# Mutational analysis of a minibinder against HupT

The target was the hydrogenase expression/formation protein HupT from Azotobacter chroococcum mcd 1.

Target sequence: MHSREAIEAYYRAVGTRMAGLPVYNPALAVELLGWRAVEGVGALGVLITPWCMNLFWQPPAEAELPTKGERAVLSLPSGDYECTLHEDESLGRYASASLCSPMQDFPDQAGARAMAEEVLRLVFAESEPPQPAQLTRRALFRRALGGAS

Starting binder sequence: GIRQLIRGVERGVRVANRDNNDLEDALDAGASPAEIKKALRRALKSFIKLNEAFQRYLTEGRKEITPEDYARLLSGWSAAIGQLRRLFKRVRQ

Computed backbone of the complex, before any changes:
């Protein structure tokens, strides 16, 4: 598991190449929020940069990952999240899912942090077991309407 | 081709809007906290897929992007994230 500081330093270096591009929002800075080990999964957090906000996942170095097509699957109690797998000389194997790209709608770091914190809260919250009767009716209702759409 | 990439973003916007609207309906109806969280996770997943479609449009279609199409697609994307951010705030309340 790389440290938060190492990952942030890597992306700050990327930022020197990105800073002059139209997609670069200079009101924002690189920040990895909520970086923590998750048992059986690896390490997980939300990466804010001036050009994107990603769910950032470092799986165990040699773990075989579940896949759907060419995407790695991050399985949490809250549900499954499809991520793009990357290989890098400095960071090794990691995966990401785009939470926001572009970043123009964030006027400052506080706004970006607020969204990242909401996503972290949602992703790490446990799902309640479905109630059989209520879920069954809603599931059937949604399938009927979705099929008509 | 660029038309397929545009259609991918348009589909992503429609699905994100549907899931955002479903979440808003659940909040308006006073659904249980568990059902609200499930709907919010679905909306987040739809928005992730929309972002992937937009990234493909921007990268694979780069040489064929027109300002008119870009502005329209960006407008749809912005409305979807704006609604989702407002719904996050409602769930917190």
């Amino acid at each position: 598991m790389h440290s938060r500081e190492a990952i942030e330093a890597y992306y700050r270096a990327v930022g020197t190449r990105m800073a002059g591009l139209p997609v670069y929002n200079p009101a924002l800075a690189v920040e990895l929020l909520g970086w923590r080990a998750v048992e059986g999964v690896g390490a997980l957090g939300v990466l804010i940069t001036p050009w994107c906000m990603n769910l950032f996942w470092q799986p165990p170095a040699e773990a075989e990952l579940p896949t759907k097509g060419e995407r790695a699957v991050l399985s949490l109690p809250s549900g499954d999240y499809e991520c793009t797998l990357h290989e890098d000389e400095s960071l090794g194997r990691y995966a990401s899912a785009s939470l926001c790209s572009p970043m123009q709608d964030f006027p400052d770091q506080a706004g970006a942090r607020a969204m990242a914190e909401e996503v972290l809260r949602l992703v790490f919250a446990e799902s309640e077991p479905p109630q059989p009767a209520q879920l069954t009716r809603r599931a059937l209702f949604r399938r009927a309407l979705g099929g008509a759409s | 081709g660029i038309r397929q990439l545009i259609r991918g973003v348009e589909r992503g916007v429609r699905v994100a809007n549907r899931d955002n609207n479903d979440l808003e309906d659940a909040l308006d109806a006073g659904a249980s906290p568990a059902e609200i969280k499930k709907a919010l996770r679905r909306a987040l997943k739809s928005f992730i897929k929309l972002n992937e479609a937009f990234q493909r449009y921007l990268t694979e279609g780069r040489k064929e992007i027109t300002p008119e199409d870009y502005a329209r697609l960006l407008s749809g994307w912005s409305a979807a994230i704006g609604q989702l951010r407002r719904l996050f705030k409602r769930v917190r309340q």

All structures and outcomes below were computed, and none was measured in an experiment.

## R41Y

The R41Y mutant was probably a poorer predicted binder than the starting sequence, which remained the parent. In binder helix 2, Arg41 had rested against target Ser78 and Leu122 and hydrogen-bonded to Ser127 and the backbone of Leu122 and Ala125. Tyrosine instead lay against target Ser78 and Gly79 and bonded to the Asp80 backbone, an exchange that may not have repaid the contacts lost around Leu122.

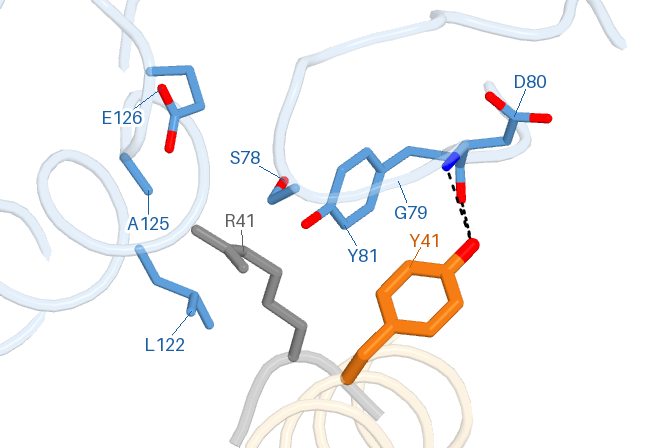
R41Y near target Ser78, Asp80 and Leu122, with the old side chain in gray, the new one in orange and target residues in blue. Dashes in these pictures mark polar contacts in a single prediction; only those that persist from model to model count as bonds in the text.

## K37R

With K37R, also in helix 2, the binder was predicted to bind more tightly. Lys37 had only grazed target Leu122 and Ala125, whereas arginine settled against Leu122, and binder Ile48 gained a contact with target Ala97. Arginine keeps the positive charge but has a longer reach and a broad, flat end, which plausibly improved the packing. This mutant became the parent sequence.

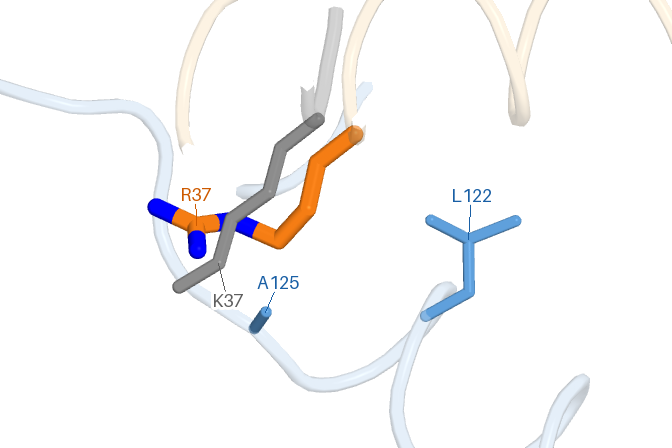
K37R beside target Leu122 and Ala125.

## W77F

W77F gave a poorer predicted binder and was not kept. Trp77, in binder helix 3, had covered target Cys100, Ser101 and Pro102, where a strand runs into a loop. Phenylalanine reached only Pro102, and the binder shifted on the target. The larger indole ring appeared necessary to span this stretch.

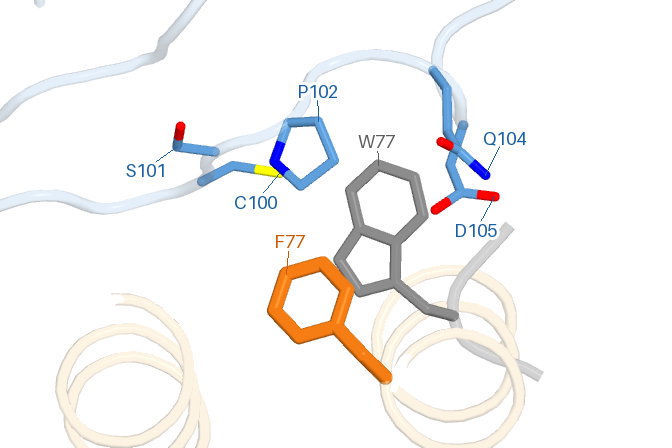
W77F with target Cys100, Ser101 and Pro102.

## R41D

The R41D mutant was predicted to bind far more weakly and was discarded. Binder Arg41 had touched target Ser78 and Leu122 and donated hydrogen bonds to the backbone of Leu122 and Ala125. A short, negative aspartate cannot donate such bonds, which may have contributed. The mutant could not be placed reliably on the target, so its own contacts offered no explanation.

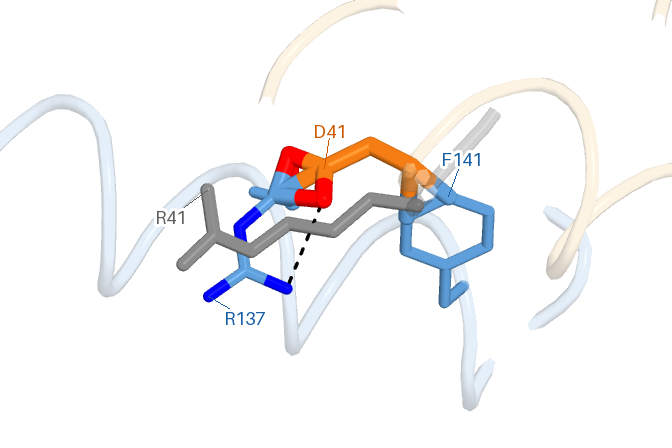
R41D, with the old binder superimposed on the new pose and target Arg137 and Phe141 drawn.

## K38R/K45M/R85L

Together, K38R/K45M/R85L produced a far better predicted binder, which became the parent sequence. In helix 2, position 38 made no lasting target contact with either side chain. Met45 gave up the lysine's hydrogen bond to the target Asp80 backbone, kept its contact with target Tyr81 and added Leu122. In helix 3, Leu85 lost the arginine's bond to the target Asp105 backbone but stayed against Phe106.

The binder also shifted, bringing its Phe47 onto target Cys100 and Met115. Replacing charged side chains with nonpolar ones beside hydrophobic target residues was a plausible source of the gain, although no mutation was tested alone.

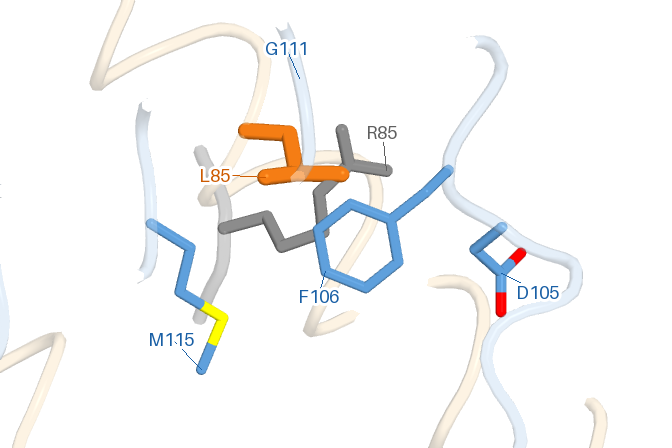
R85L among target Asp105, Phe106, Gly111 and Met115.

## L44Y/I48Y

Predicted binding was weaker for L44Y/I48Y, and the parent sequence was retained. In the middle of helix 2, Leu44 had contacted target Glu118, Val119 and Leu122, and Ile48 had contacted target Tyr81 and Leu99. The tyrosines kept most of these partners and added hydrogen bonds to target Tyr81 and the Glu82 backbone. However, binder Met45 lost its packing and Lys49 its backbone bond, suggesting that two bulky rings crowded their neighbors.

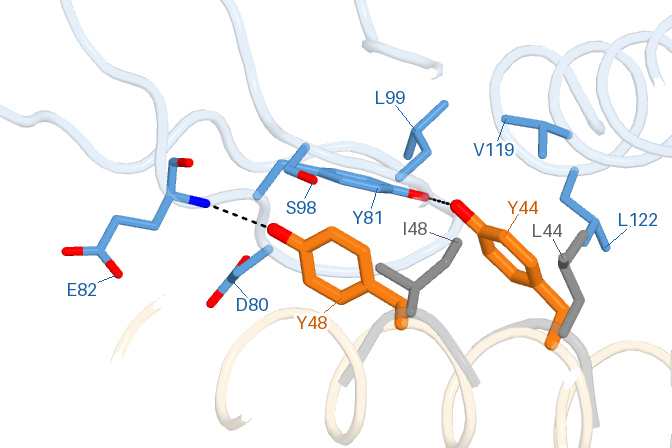
L44Y/I48Y with target Tyr81, Glu82, Leu99, Val119 and Leu122.

## R37Q/M45R

R37Q/M45R was a slightly poorer predicted binder and was not carried forward. Gln37 reduced the arginine's salt bridge with target Glu118 to a hydrogen bond. Arg45 left the methionine's partners, target Tyr81 and Leu122, for a salt bridge with Glu126 and a bond to the Ser78 backbone. The new polar contacts may have fallen just short of replacing what was lost, but the two effects could not be separated.

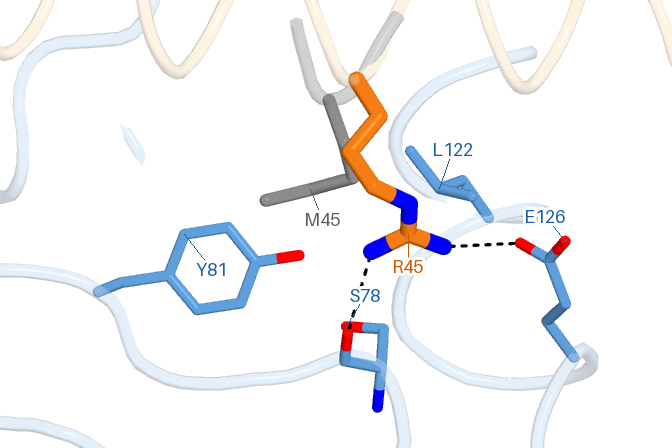
M45R with target Ser78, Tyr81, Leu122 and Glu126.

## I81L/G82T

The helix 3 mutant I81L/G82T was predicted to bind slightly more tightly and became the parent sequence. Binder Leu81 lay against target Asp105 and Phe106, just as isoleucine had. Thr82 brushed Asp105, where glycine had made no persistent contact. Both replacements generally suit a helix better than the residues they displaced, but the contacts themselves did not explain the small gain.

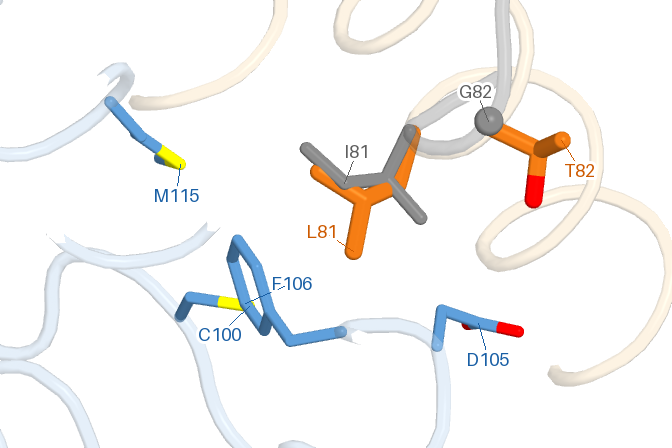
I81L/G82T near target Asp105 and Phe106.

## R56E/F88I

R56E/F88I left predicted binding about the same, and the parent sequence stood. In helix 2, Arg56 had formed a salt bridge with target Glu82 while lying near the like-charged Arg71. Glutamate lost that bridge and sat near Glu82, so each charge met some repulsion. In helix 3, Ile88 kept the phenylalanine's contact with target Met115 and exchanged Glu118 for Ala114, suggesting that a smaller hydrophobic residue could serve there.

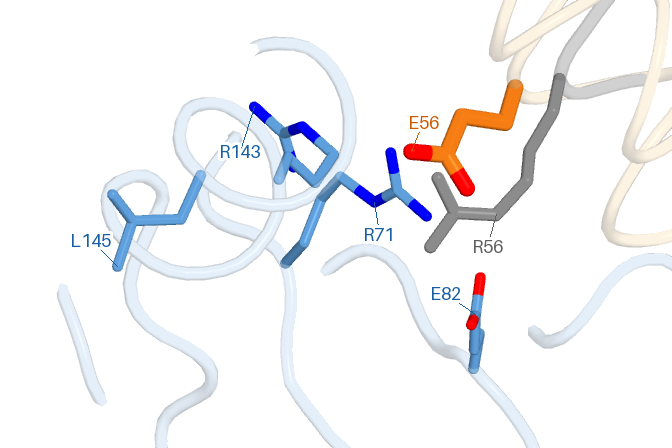
R56E with target Arg71, Glu82 and Arg143.

## R92V

A slightly poorer predicted binder resulted from R92V, which was not kept. Arg92, at the end of helix 3, had formed salt bridges with target Glu117 and Glu118, though close to the positive Arg121. Valine scarcely reached Glu118, and binder Leu44 lost contact with target Glu118 and Val119. Either loss could have contributed to the small decline.

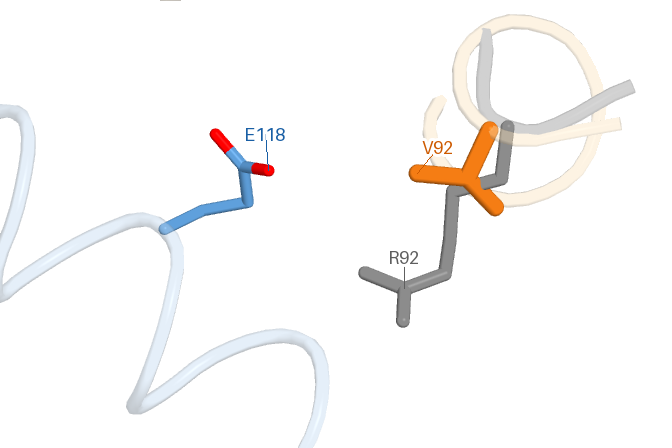
R92V near target Glu118, with the old binder superimposed on the new pose.

## L40F

The L40F mutant was predicted to bind about as well as the parent sequence and did not replace it. Leucine and phenylalanine at this helix 2 position both leaned on target Glu118. Elsewhere, gains such as binder Leu84 on target Met115 came with losses such as binder Phe47 on the same residue. The larger ring seemed to be accommodated without finding a new partner.

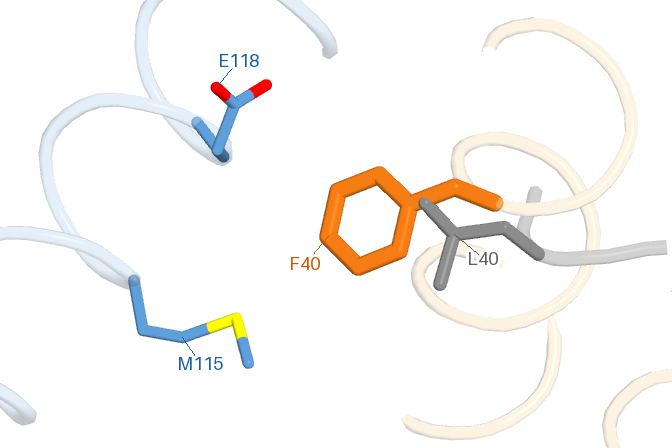
L40F beside target Met115 and Glu118.

## R41M/E52R/Q55F

The helix 2 combination R41M/E52R/Q55F was predicted to bind more weakly and was dropped. Met41 preserved the arginine's contact with target Leu122 and added Arg121. Glu52 had packed against target Glu82 and bonded to its backbone despite their like charges, whereas Arg52 only skimmed Asp80. Phe55 replaced the glutamine's bond to the target Ser101 backbone with packing against Ser98. Losing backbone hydrogen bonds was a plausible cause, though it could not be assigned to one mutation.

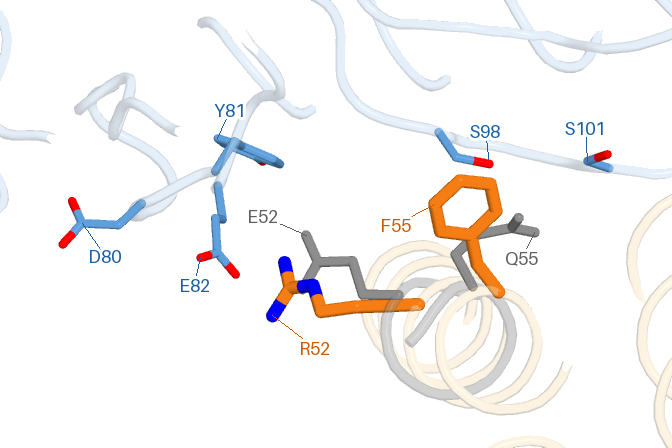
E52R/Q55F with target Asp80, Glu82, Ser98 and Ser101.

## N51V/L81Y

N51V/L81Y made a poorer predicted binder, leaving the parent sequence in place. From helix 2, Asn51 had hydrogen-bonded to the backbone of target Ser98, Leu99 and Ser101 and to the Ser98 side chain. Valine, with no polar group, merely touched Ser98. The tyrosine at binder position 81 left target Asp105 and Phe106 for Cys100, Ser101 and Pro102, making backbone bonds of its own, while binder Leu44 lost target Glu118, Val119 and Leu122. The missing amide, the added bulk or both may have been responsible.

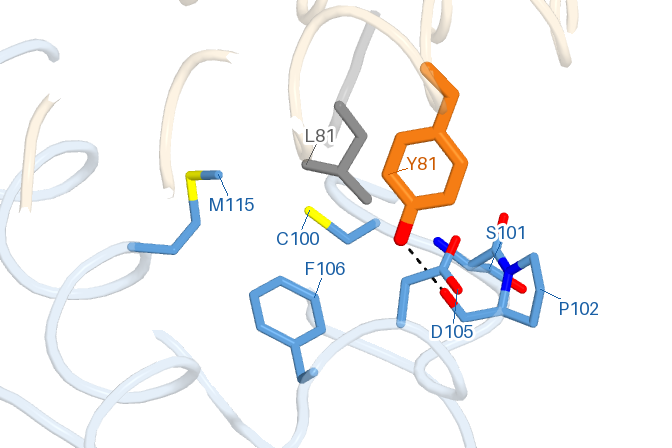
L81Y with target Cys100, Ser101, Pro102, Asp105 and Phe106.

## R92L

Predicted binding was essentially unchanged by R92L, and the mutation was not adopted. Leucine gave up the salt bridges to target Glu117 and Glu118, escaped the nearby Arg121 and made only glancing contact with Ala114. Taken with the small effect of valine, this suggested that the salt bridges of binder Arg92 added little overall, perhaps because the neighboring positive charge offset them.

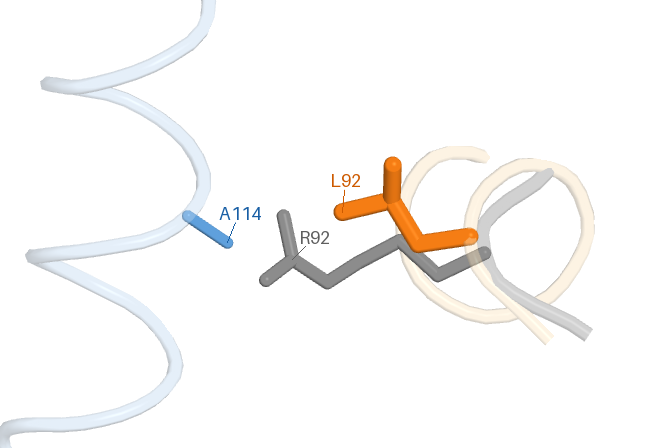
R92L near target Ala114, with the old binder superimposed on the new pose.

## R37Q/K49R/E52Q

R37Q/K49R/E52Q was neither a better nor a poorer predicted binder, so the parent sequence was kept. Gln37 lost the salt bridge to target Glu118, and Arg49 lost the lysine's bond to the target Asp80 backbone, so both contacts appeared dispensable in this combination. Gln52 retained the packing and backbone bond with target Glu82 while removing the like-charge pairing, which may have compensated.

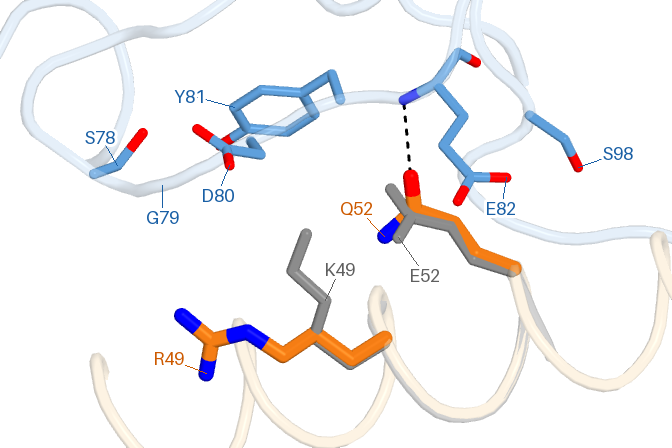
K49R/E52Q with target Ser78, Gly79, Asp80 and Glu82.

## N51D/L81W

The N51D/L81W mutant was a far poorer predicted binder and was discarded. Asp51 kept a hydrogen bond to the target Ser98 side chain but none of the asparagine's backbone bonds. Although similar in shape, aspartate is charged and cannot donate to backbone carbonyls. Binder Trp81 lay against target Cys100, Phe106 and Met115, and binder Leu44 again lost target Glu118, Val119 and Leu122. As in N51V/L81Y, loss of the amide came with a large ring at position 81, so their shares remained unresolved.

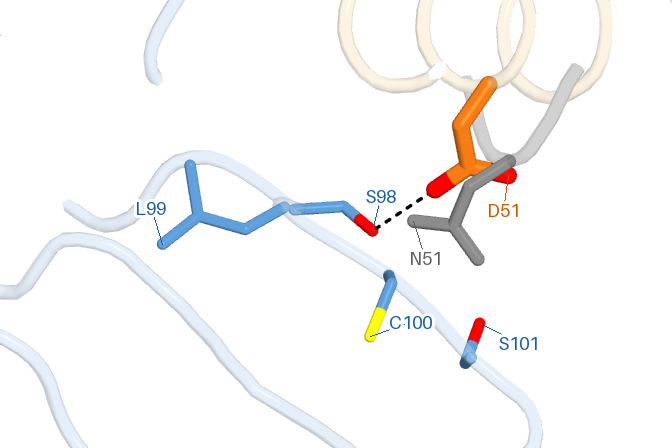
N51D with target Ser98, Leu99, Cys100 and Ser101.

## L85Y

With L85Y, the binder was predicted to bind about as tightly as before, and leucine was retained. Tyrosine kept the contact with target Phe106 and extended to Pro107, Gly111 and Met115, while binder Phe47 lost its hold on Met115. The ring may have redistributed packing more than it improved it.

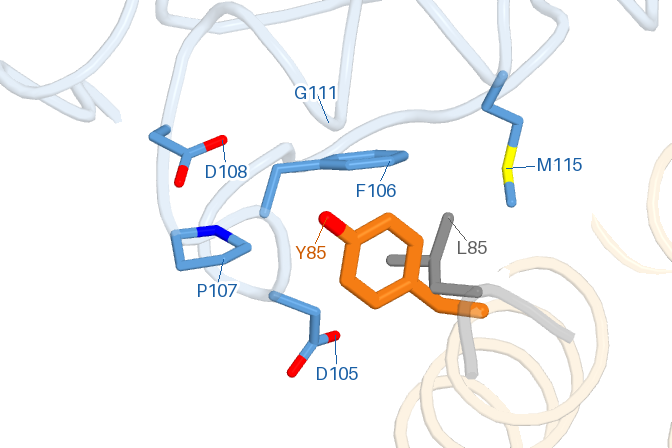
L85Y among target Phe106, Pro107, Gly111 and Met115.

## Final sequence and interface preferences

The best design carried K37R/K38R/K45M/I81L/G82T/R85L and was a far better predicted binder than the starting sequence, with a confidently modelled interface formed by helices 2 and 3.

Final binder sequence: GIRQLIRGVERGVRVANRDNNDLEDALDAGASPAEIRRALRRALMSFIKLNEAFQRYLTEGRKEITPEDYARLLSGWSAALTQLLRLFKRVRQ

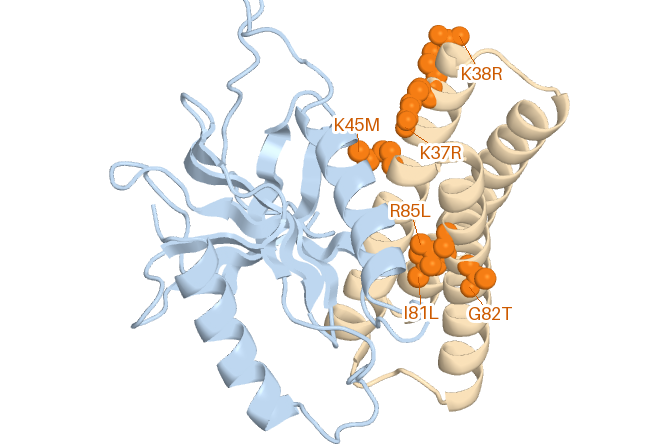
The whole final complex, with the target in pale blue, the binder in pale orange and the side chains that differ from the start as orange spheres.

The predictions favored a hydrophobic center of medium-sized side chains. Binder Leu44, Met45 and Ile48 together covered target Tyr81, Leu99 and the helix bearing Val119 and Leu122, with binder Phe47 alongside on target Cys100 and Met115. On helix 3, they favored tryptophan at position 77 across target Cys100 to Pro102, and leucines at 81 and 85 against target Phe106, with tyrosine equally acceptable at 85. The preferred polar residues were Asn51, bonded to the target backbone, and arginine at 41. Arginine also surpassed lysine at 37, and side chains able to bond to the backbone seemed useful at 52 and 55. The evidence for positions 44, 45, 48, 51, 52, 55 and 81 came only from combined mutations.

The predictions disfavored aspartate at binder position 41, a smaller ring at 77, paired tyrosines at 44 and 48, and replacement of Asn51 alongside a large aromatic residue at 81. Positions 40, 56, 88 and 92 were more tolerant. Overall, preserving the central packing and the hydrogen bonds around Asn51 appeared to matter more to predicted binding than extra bulk or salt bridges at the rim.